A tryptophan, with its broad indole ring, is the most distinctive residue of this site on ribonuclease VapC from Planctomycetota. Phenylalanines, leucines and a pair of aspartates lie on the same largely helical surface.

Target sequence: MAESNLILIDTCIWLPFFNRPHSDEKRHLDRLLDENRAAITGEVLYEILVGFRRNEQADWVASALFGVALIEPTWDEWRAGARLVRELRARGHSIPLTDVLLSAVALERGCAVYTIDPHFDLIPRLLKFHPE

Starting minibinder, 93 residues: MSELKEKLKEKKKIIKEYKEEHGPDSAAYDALIKMIEAMIDNEDIDEEDLEAALAFLDKIDEGGIEDIKEVAKELFRLMRKNGLFIYNFMRLQ

A model of the two together, with the target as the first chain:
Amino acid sequence: MAESNLILIDTCIWLPFFNRPHSDEKRHLDRLLDENRAAITGEVLYEILVGFRRNEQADWVASALFGVALIEPTWDEWRAGARLVRELRARGHSIPLTDVLLSAVALERGCAVYTIDPHFDLIPRLLKFHPE
Amino acid sequence: MSELKEKLKEKKKIIKEYKEEHGPDSAAYDALIKMIEAMIDNEDIDEEDLEAALAFLDKIDEGGIEDIKEVAKELFRLMRKNGLFIYNFMRLQ
């Protein structure tokens, strides 16, 4: 698949990226960005922008991220996400809908996810980016 | 340094003209304008990186959206190299 080289970056990675310039997450994400391997979904972009208190700050961040690959879920990927939510609930797992959607897109495209959120460990067959 | 920043101001004006000419696709031009402004306002940027930024901006003469995205990506790389990002403002819900 043409996008299998991309790593989908979960929102929780962007926090240290913007706030802690010496963090491991900043260093690893910088490398992915330099290699043209980082991507976000629209919902991750939305969560990032909501995290800033002023329109000027959010606009600056949106401008900075303009060149980052933005992946919109296809019709079938939205449906796959909904099916994945039901599968997880049937196993007794209540995972945030946005995490499940990100995972469904990753699964459909053969992309790994970069995250430090343990919720993603519950998602079957999900490839995760392991820095280092 | 002052001469390179004056050249960046000239590029900003050209990009603003492209934005007015291309109206509906203004978000790409807005991104470039914001990045250029950040580079102009920062005292710590290496002259070599300002020269590289100008070279990338010269590629936009064609005005294509894909060229603009590629230039925006390269400018973001230069900004990250020079520490130009928002500090301590991000809050997750």

All structures and outcomes here came from computational modelling of the interface, and none was measured. Each mutant was compared with the parent sequence, meaning the best design up to that point. Changes always refer to the binder, which initially met the target through helices 2, 4 and 5.

## Mutant 1: positions 76 and 86

The pair p.Phe76Leu and p.Ile86Met was predicted to weaken binding. In helix 4, Phe76 had rested against target Phe17, Ala64 and Leu65, whereas the smaller leucine reached only Ala64. In helix 5, residue 86 left target Phe52, Trp60 and Val61 for Phe18, Asn19, Pro21 and Lys26. Either loss of hydrophobic contact could have been responsible.

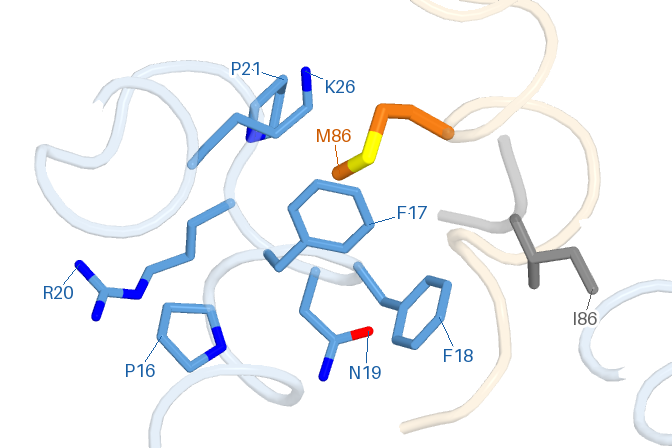
The change p.Ile86Met near target Phe18, Asn19, Pro21 and Lys26, with the old side chain gray, the new one orange and target residues blue. Here and below, any dashes link polar atoms that lie close in one sampled model; only those that persist from model to model count as bonds in the text.

## Mutant 2: positions 27, 31 and 80

Together, p.Ala27Ile, p.Ala31Leu and p.Arg80Glu were computed to be strongly unfavorable. No reliable binding arrangement emerged. Arg80 had formed salt bridges with target Asp30 and Asp34 while lying against Phe17 and Leu33, and glutamate would be expected to repel those aspartates. The larger helix 2 side chains might also have crowded target Phe66.

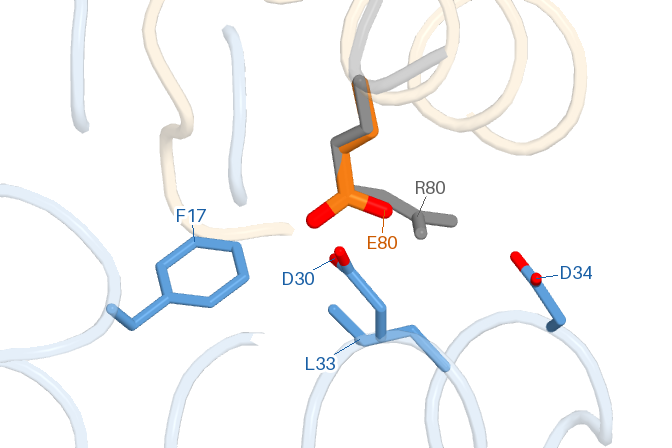
The change p.Arg80Glu, overlaid on the parent complex, with target Phe17, Asp30, Leu33 and Asp34.

## Mutant 3: positions 73 and 76

Weaker binding was predicted for p.Lys73Gly with p.Phe76Asn. Glycine gave up the lysine's faint contact with target Asn36 and Gly67. The small, polar Asn76 only grazed target Ser63 and Ala64, probably a poor substitute for a ring on a hydrophobic patch. The binder also moved, and Phe89 lost its backbone hydrogen bond to target Asn19.

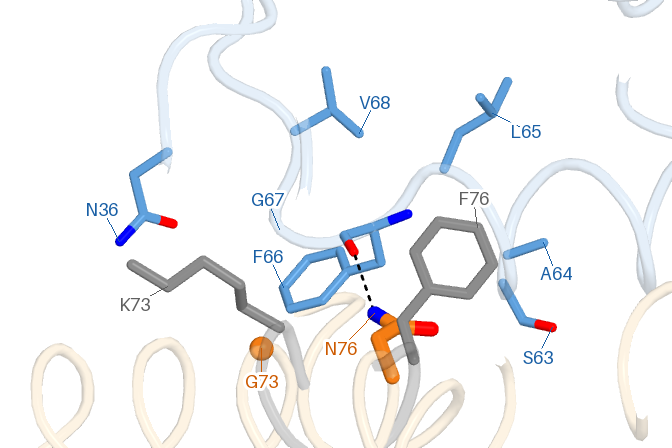
The changes p.Phe76Asn and p.Lys73Gly with target Asn36 and Ser63 through Val68.

## Mutant 4: positions 80 and 84

Combining p.Arg80Gln and p.Leu84Ile was predicted to weaken binding greatly. The complex could not be modelled with confidence. Neutral glutamine cannot form salt bridges with the target's aspartates, which made it the likelier cause, since Leu84 had only brushed target Trp60.

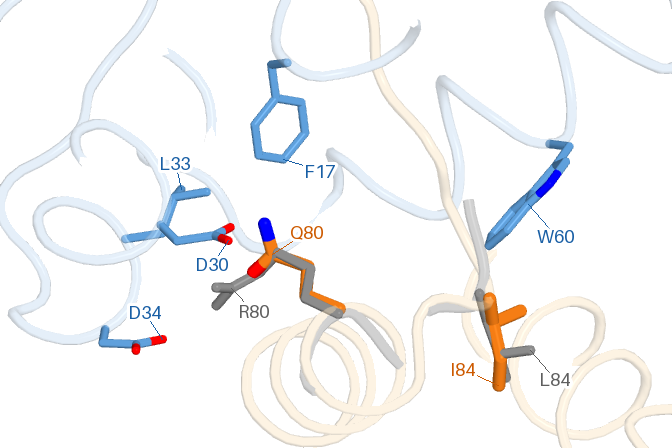
The changes p.Arg80Gln and p.Leu84Ile, overlaid on the parent complex, with target Asp30, Asp34 and Trp60.

## Mutant 5: positions 77, 87 and 91

The set p.Arg77Glu, p.Tyr87Thr and p.Arg91Leu was computed to be highly unfavorable. The binder's placement became uncertain. Arg77 had held target Asp34 through a salt bridge and a hydrogen bond to its backbone, so charge reversal was a plausible cause. Tyr87 had made little contact, and Arg91 nothing consistent.

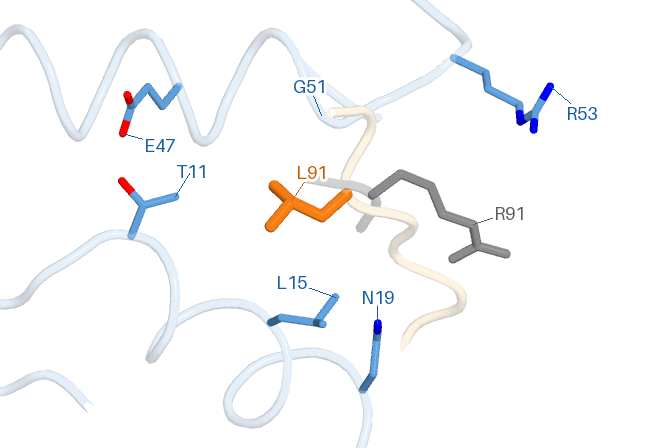
The change p.Arg91Leu with target Thr11, Leu15, Asn19, Glu47, Gly51 and Arg53.

## Mutant 6: position 91

Alone, p.Arg91Thr left predicted binding essentially unchanged. Neither side chain engaged the target consistently, and the loss of Phe89's contacts with target Asn19 and Phe52 carried no evident cost. The starting design remained the parent sequence.

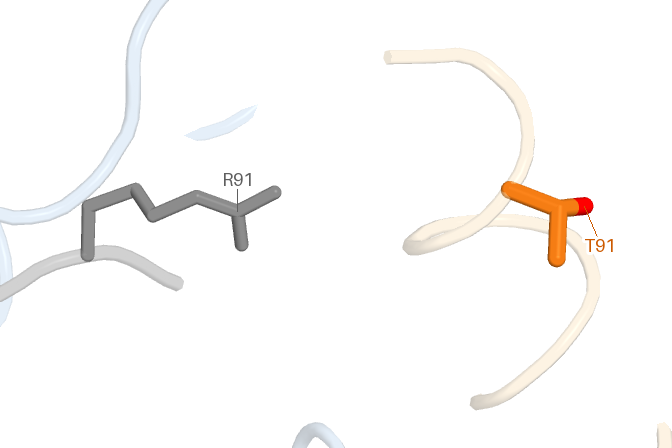
The change p.Arg91Thr, with the old binder overlaid on the new complex and no target residue close enough to draw.

## Mutant 7: position 36

The single change p.Ile36Thr was predicted to strengthen binding. This helix 2 position made no lasting contact before or after, so any effect was presumably indirect. Binder Tyr87 gained contact with target Asn19, but the contacts offered no clear explanation. This mutant became the parent sequence.

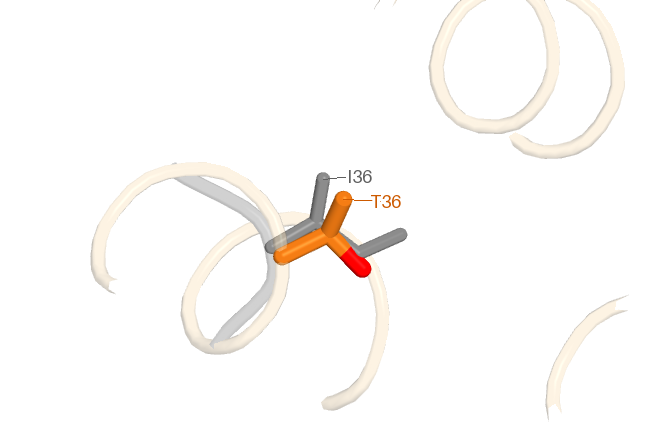
The change p.Ile36Thr, with no target residue close enough to draw.

## Mutant 8: positions 80, 87 and 91

Much weaker binding was predicted for p.Arg80Tyr, p.Tyr87Asn and p.Arg91Leu together. Modelling gave no dependable complex. Tyrosine removed the charge that had paired with target Asp30 and Asp34. In the new parent sequence, Tyr87 had also touched target Asn19 and Pro21, and Arg91 had touched Thr11 and Cys12, so all three changes put contacts at risk.

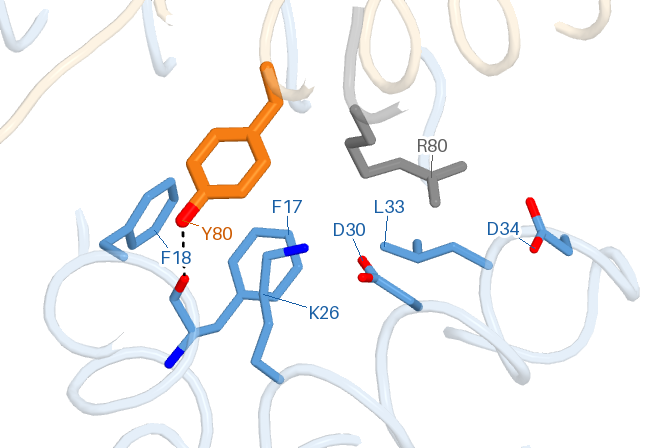
The change p.Arg80Tyr with target Phe17, Phe18, Lys26, Asp30, Leu33 and Asp34.

## Mutant 9: positions 80 and 90

Pairing p.Arg80Tyr with p.Met90Glu was computed to be very unfavorable. Again the binder had no trustworthy placement. Met90 had lain against target Arg53 and shared a backbone hydrogen bond with Gly51. Its replacement may have mattered, but the recurring loss of Arg80 pointed toward the salt bridges.

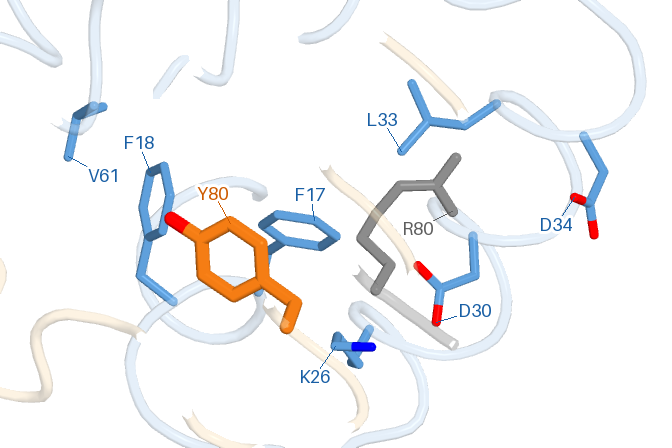
The change p.Arg80Tyr with target residues including Asp30, Asp34 and Val61.

## Mutant 10: positions 84, 87 and 89

The set p.Leu84Ile, p.Tyr87His and p.Phe89Leu was predicted to strengthen binding greatly. Phe89 had contacted target Trp14, Leu15, Phe18, Asn19, Ile48, Gly51 and Phe52. With the binder repositioned, Leu89 kept Phe18 and Phe52 and added Gln57, Trp60 and Val61, occupying much of the patch that binder Ile86 vacated. Binder Phe85 gained target Trp60 and Ala64, including a backbone hydrogen bond to Trp60.

His87 lost the tyrosine's contacts, and Ile84 made no consistent ones. A better fit of helix 5 around the tryptophan was a reasonable inference, although no change was isolated. All three were carried forward.

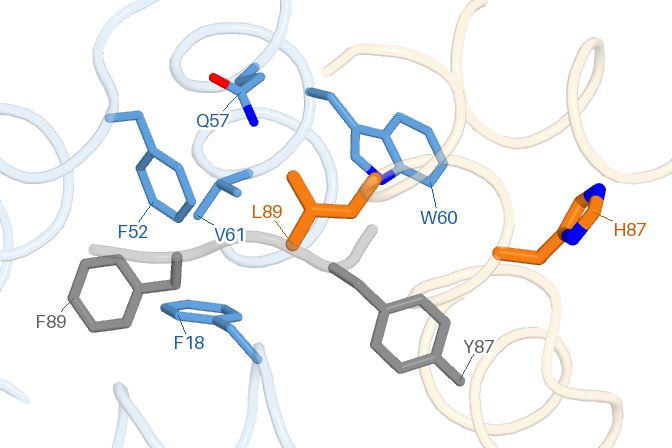
The changes p.Phe89Leu and p.Tyr87His, with the old binder overlaid on the new complex, near target Phe18, Phe52, Gln57, Trp60 and Val61.

## Mutant 11: positions 34, 76 and 80

Though conservative, p.Lys34Arg, p.Phe76Tyr and p.Arg80Lys were together computed to be strongly unfavorable. The binder shifted, and its Arg34 gained a salt bridge to target Asp59 and a hydrogen bond to Ser63. However, Tyr76 retained only target Ala64, losing Phe17, Leu33, Leu65 and Val68. Lys80 kept both salt bridges but lost target Phe17 and Leu33. Preserving charge apparently did not make up for lost hydrophobic contact.

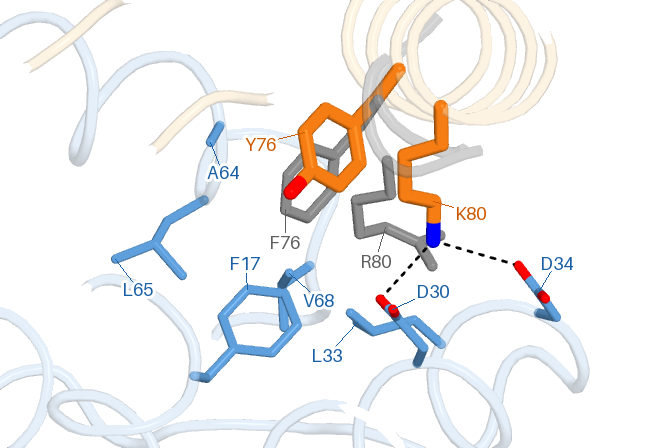
The changes p.Phe76Tyr and p.Arg80Lys with target Phe17, Asp30, Leu33, Asp34, Ala64, Leu65 and Val68.

## Mutant 12: positions 34 and 86

The pair p.Lys34Asp and p.Ile86Tyr was computed to be roughly neutral. Binder Asp34 kept the lysine's contacts with target Trp60 and Ser63 and added a hydrogen bond to Ser63. Tyr86, like isoleucine, touched target Phe18. Small losses at binder Phe85 and Leu89 may have offset the new bond, and neither change was kept.

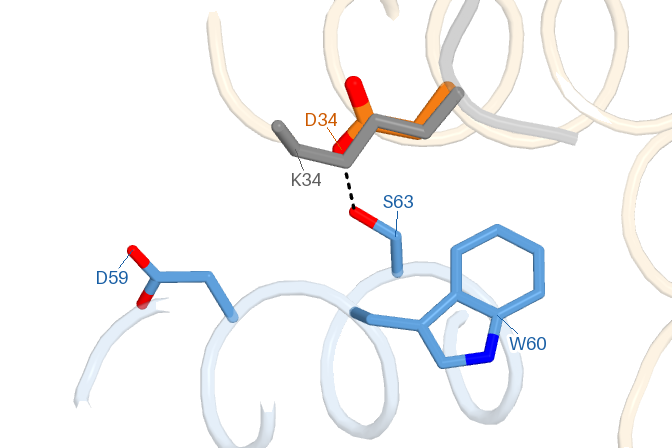
The change p.Lys34Asp with target Asp59, Trp60 and Ser63.

## Mutant 13: positions 31, 35 and 68

A large weakening of binding was predicted for p.Ala31Trp, p.Met35Tyr and p.Ile68Leu. Trp31 added target Ala62 to its contacts, and Tyr35 hydrogen-bonded to the backbone of target Ser63 and Ala64. Residue 68 still only skimmed target Phe66. Meanwhile, binder Phe76 lost target Leu65 and Val68, and Lys34 lost Ser63. The bulky rings on helix 2 may have gained their contacts at the expense of the surrounding fit.

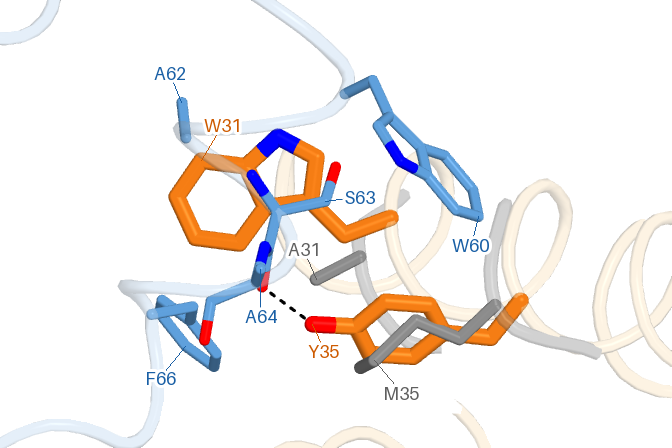
The changes p.Met35Tyr and p.Ala31Trp with target Trp60, Ala62, Ser63, Ala64 and Phe66.

## Mutant 14: positions 28, 34 and 41

The combination of p.Ala28Gly, p.Lys34Asp and p.Asp41Leu was computed to be unfavorable. Lacking alanine's methyl group, Gly28 hardly reached target Phe66, and Leu41 stayed off the interface. As the binder moved, its residues 34, 35 and 38 all lost target Trp60, although Ile86 gained it. Since p.Lys34Asp had been tolerated in mutant 12, the other changes were more suspect, particularly glycine, which tends to destabilize helices.

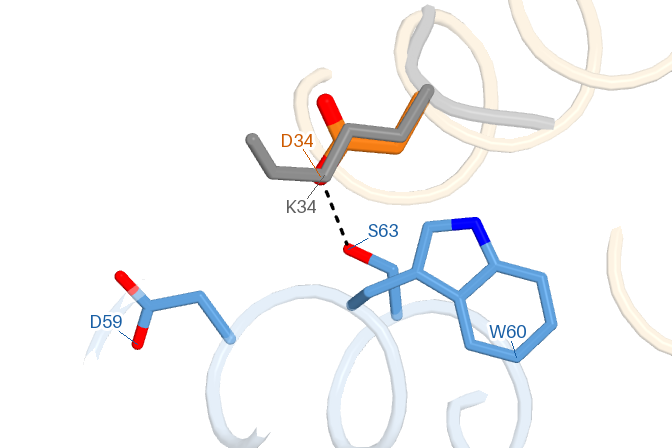
The change p.Lys34Asp beside target Asp59, Trp60 and Ser63.

## Mutant 15: positions 67 and 86

Predicted binding stayed about the same with p.Asp67Ser and p.Ile86Tyr. Residue 67 had no regular target partner in either form. Tyr86 extended from target Phe18 to Phe17, Pro21 and Lys26, hydrogen-bonding to the Phe17 backbone. Binder Phe85 lost target Phe17 and Leu89 lost Val61, so contacts seemed merely to be traded. The parent sequence was retained.

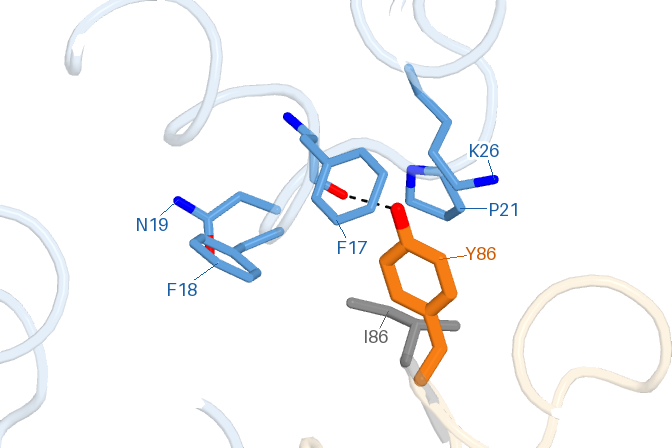
The change p.Ile86Tyr with target Phe17, Phe18, Asn19, Pro21 and Lys26.

## Mutant 16: positions 14 and 23

Together, p.Ile14Lys and p.Gly23Pro were computed to be favorable. Neither position, in helix 1 and a loop respectively, made lasting contact with the target, so contacts did not explain the gain. Proline may have stiffened the loop, and lysine may have suited a solvent-facing position. Both changes were kept.

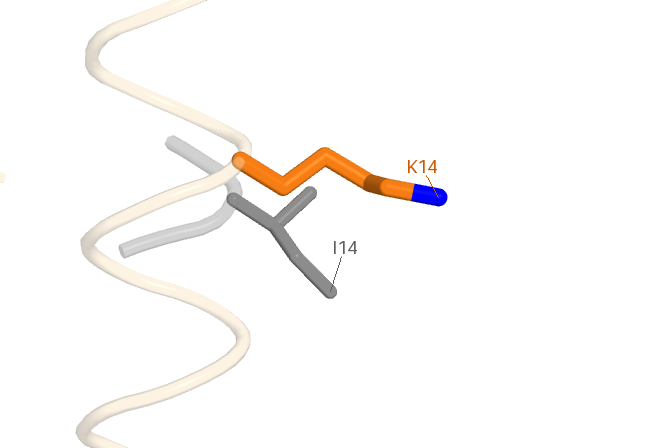
The change p.Ile14Lys, with no target residue close enough to draw.

## What the target wants from a binder

Mutant 16 was the best design overall, with a confidently modelled interface and much stronger predicted binding than the start. It carried p.Ile14Lys, p.Gly23Pro, p.Ile36Thr, p.Leu84Ile, p.Tyr87His and p.Phe89Leu.

Final sequence: MSELKEKLKEKKKKIKEYKEEHPPDSAAYDALIKMTEAMIDNEDIDEEDLEAALAFLDKIDEGGIEDIKEVAKELFRLMRKNGIFIHNLMRLQ

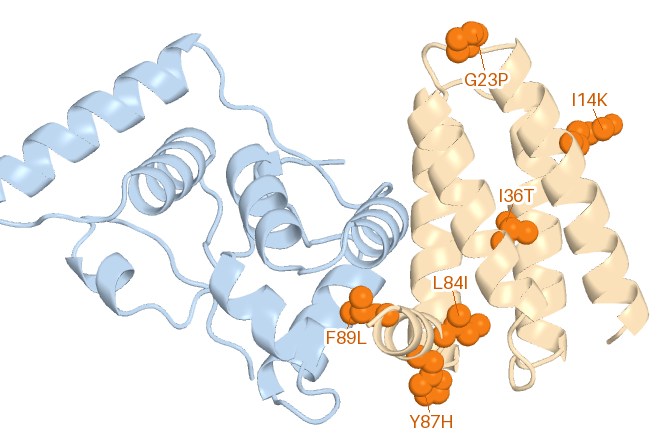
The whole final complex, with the target pale blue, the binder pale orange and side chains that differ from the start as orange spheres.

The predictions favored surrounding target Trp60 with hydrophobic side chains, including binder Met35, Met79, Phe85, Leu89 and Leu92. They favored phenylalanine at binder position 76, against target Phe17, Leu33, Ala64, Leu65 and Val68. At position 80 they favored arginine, which combined salt bridges to target Asp30 and Asp34 with nonpolar contact. Every mutant replacing Phe76 or Arg80 fared worse, though each also carried other changes.

Near target Ser63 and Phe66, the models preferred alanine at binder positions 28 and 31, while positions 34 and 86 allowed some variety. The features to avoid, on these predictions, were acidic residues at binder positions 77 and 80, smaller or more polar side chains at 76, and added bulk or glycine on the contact face of helix 2.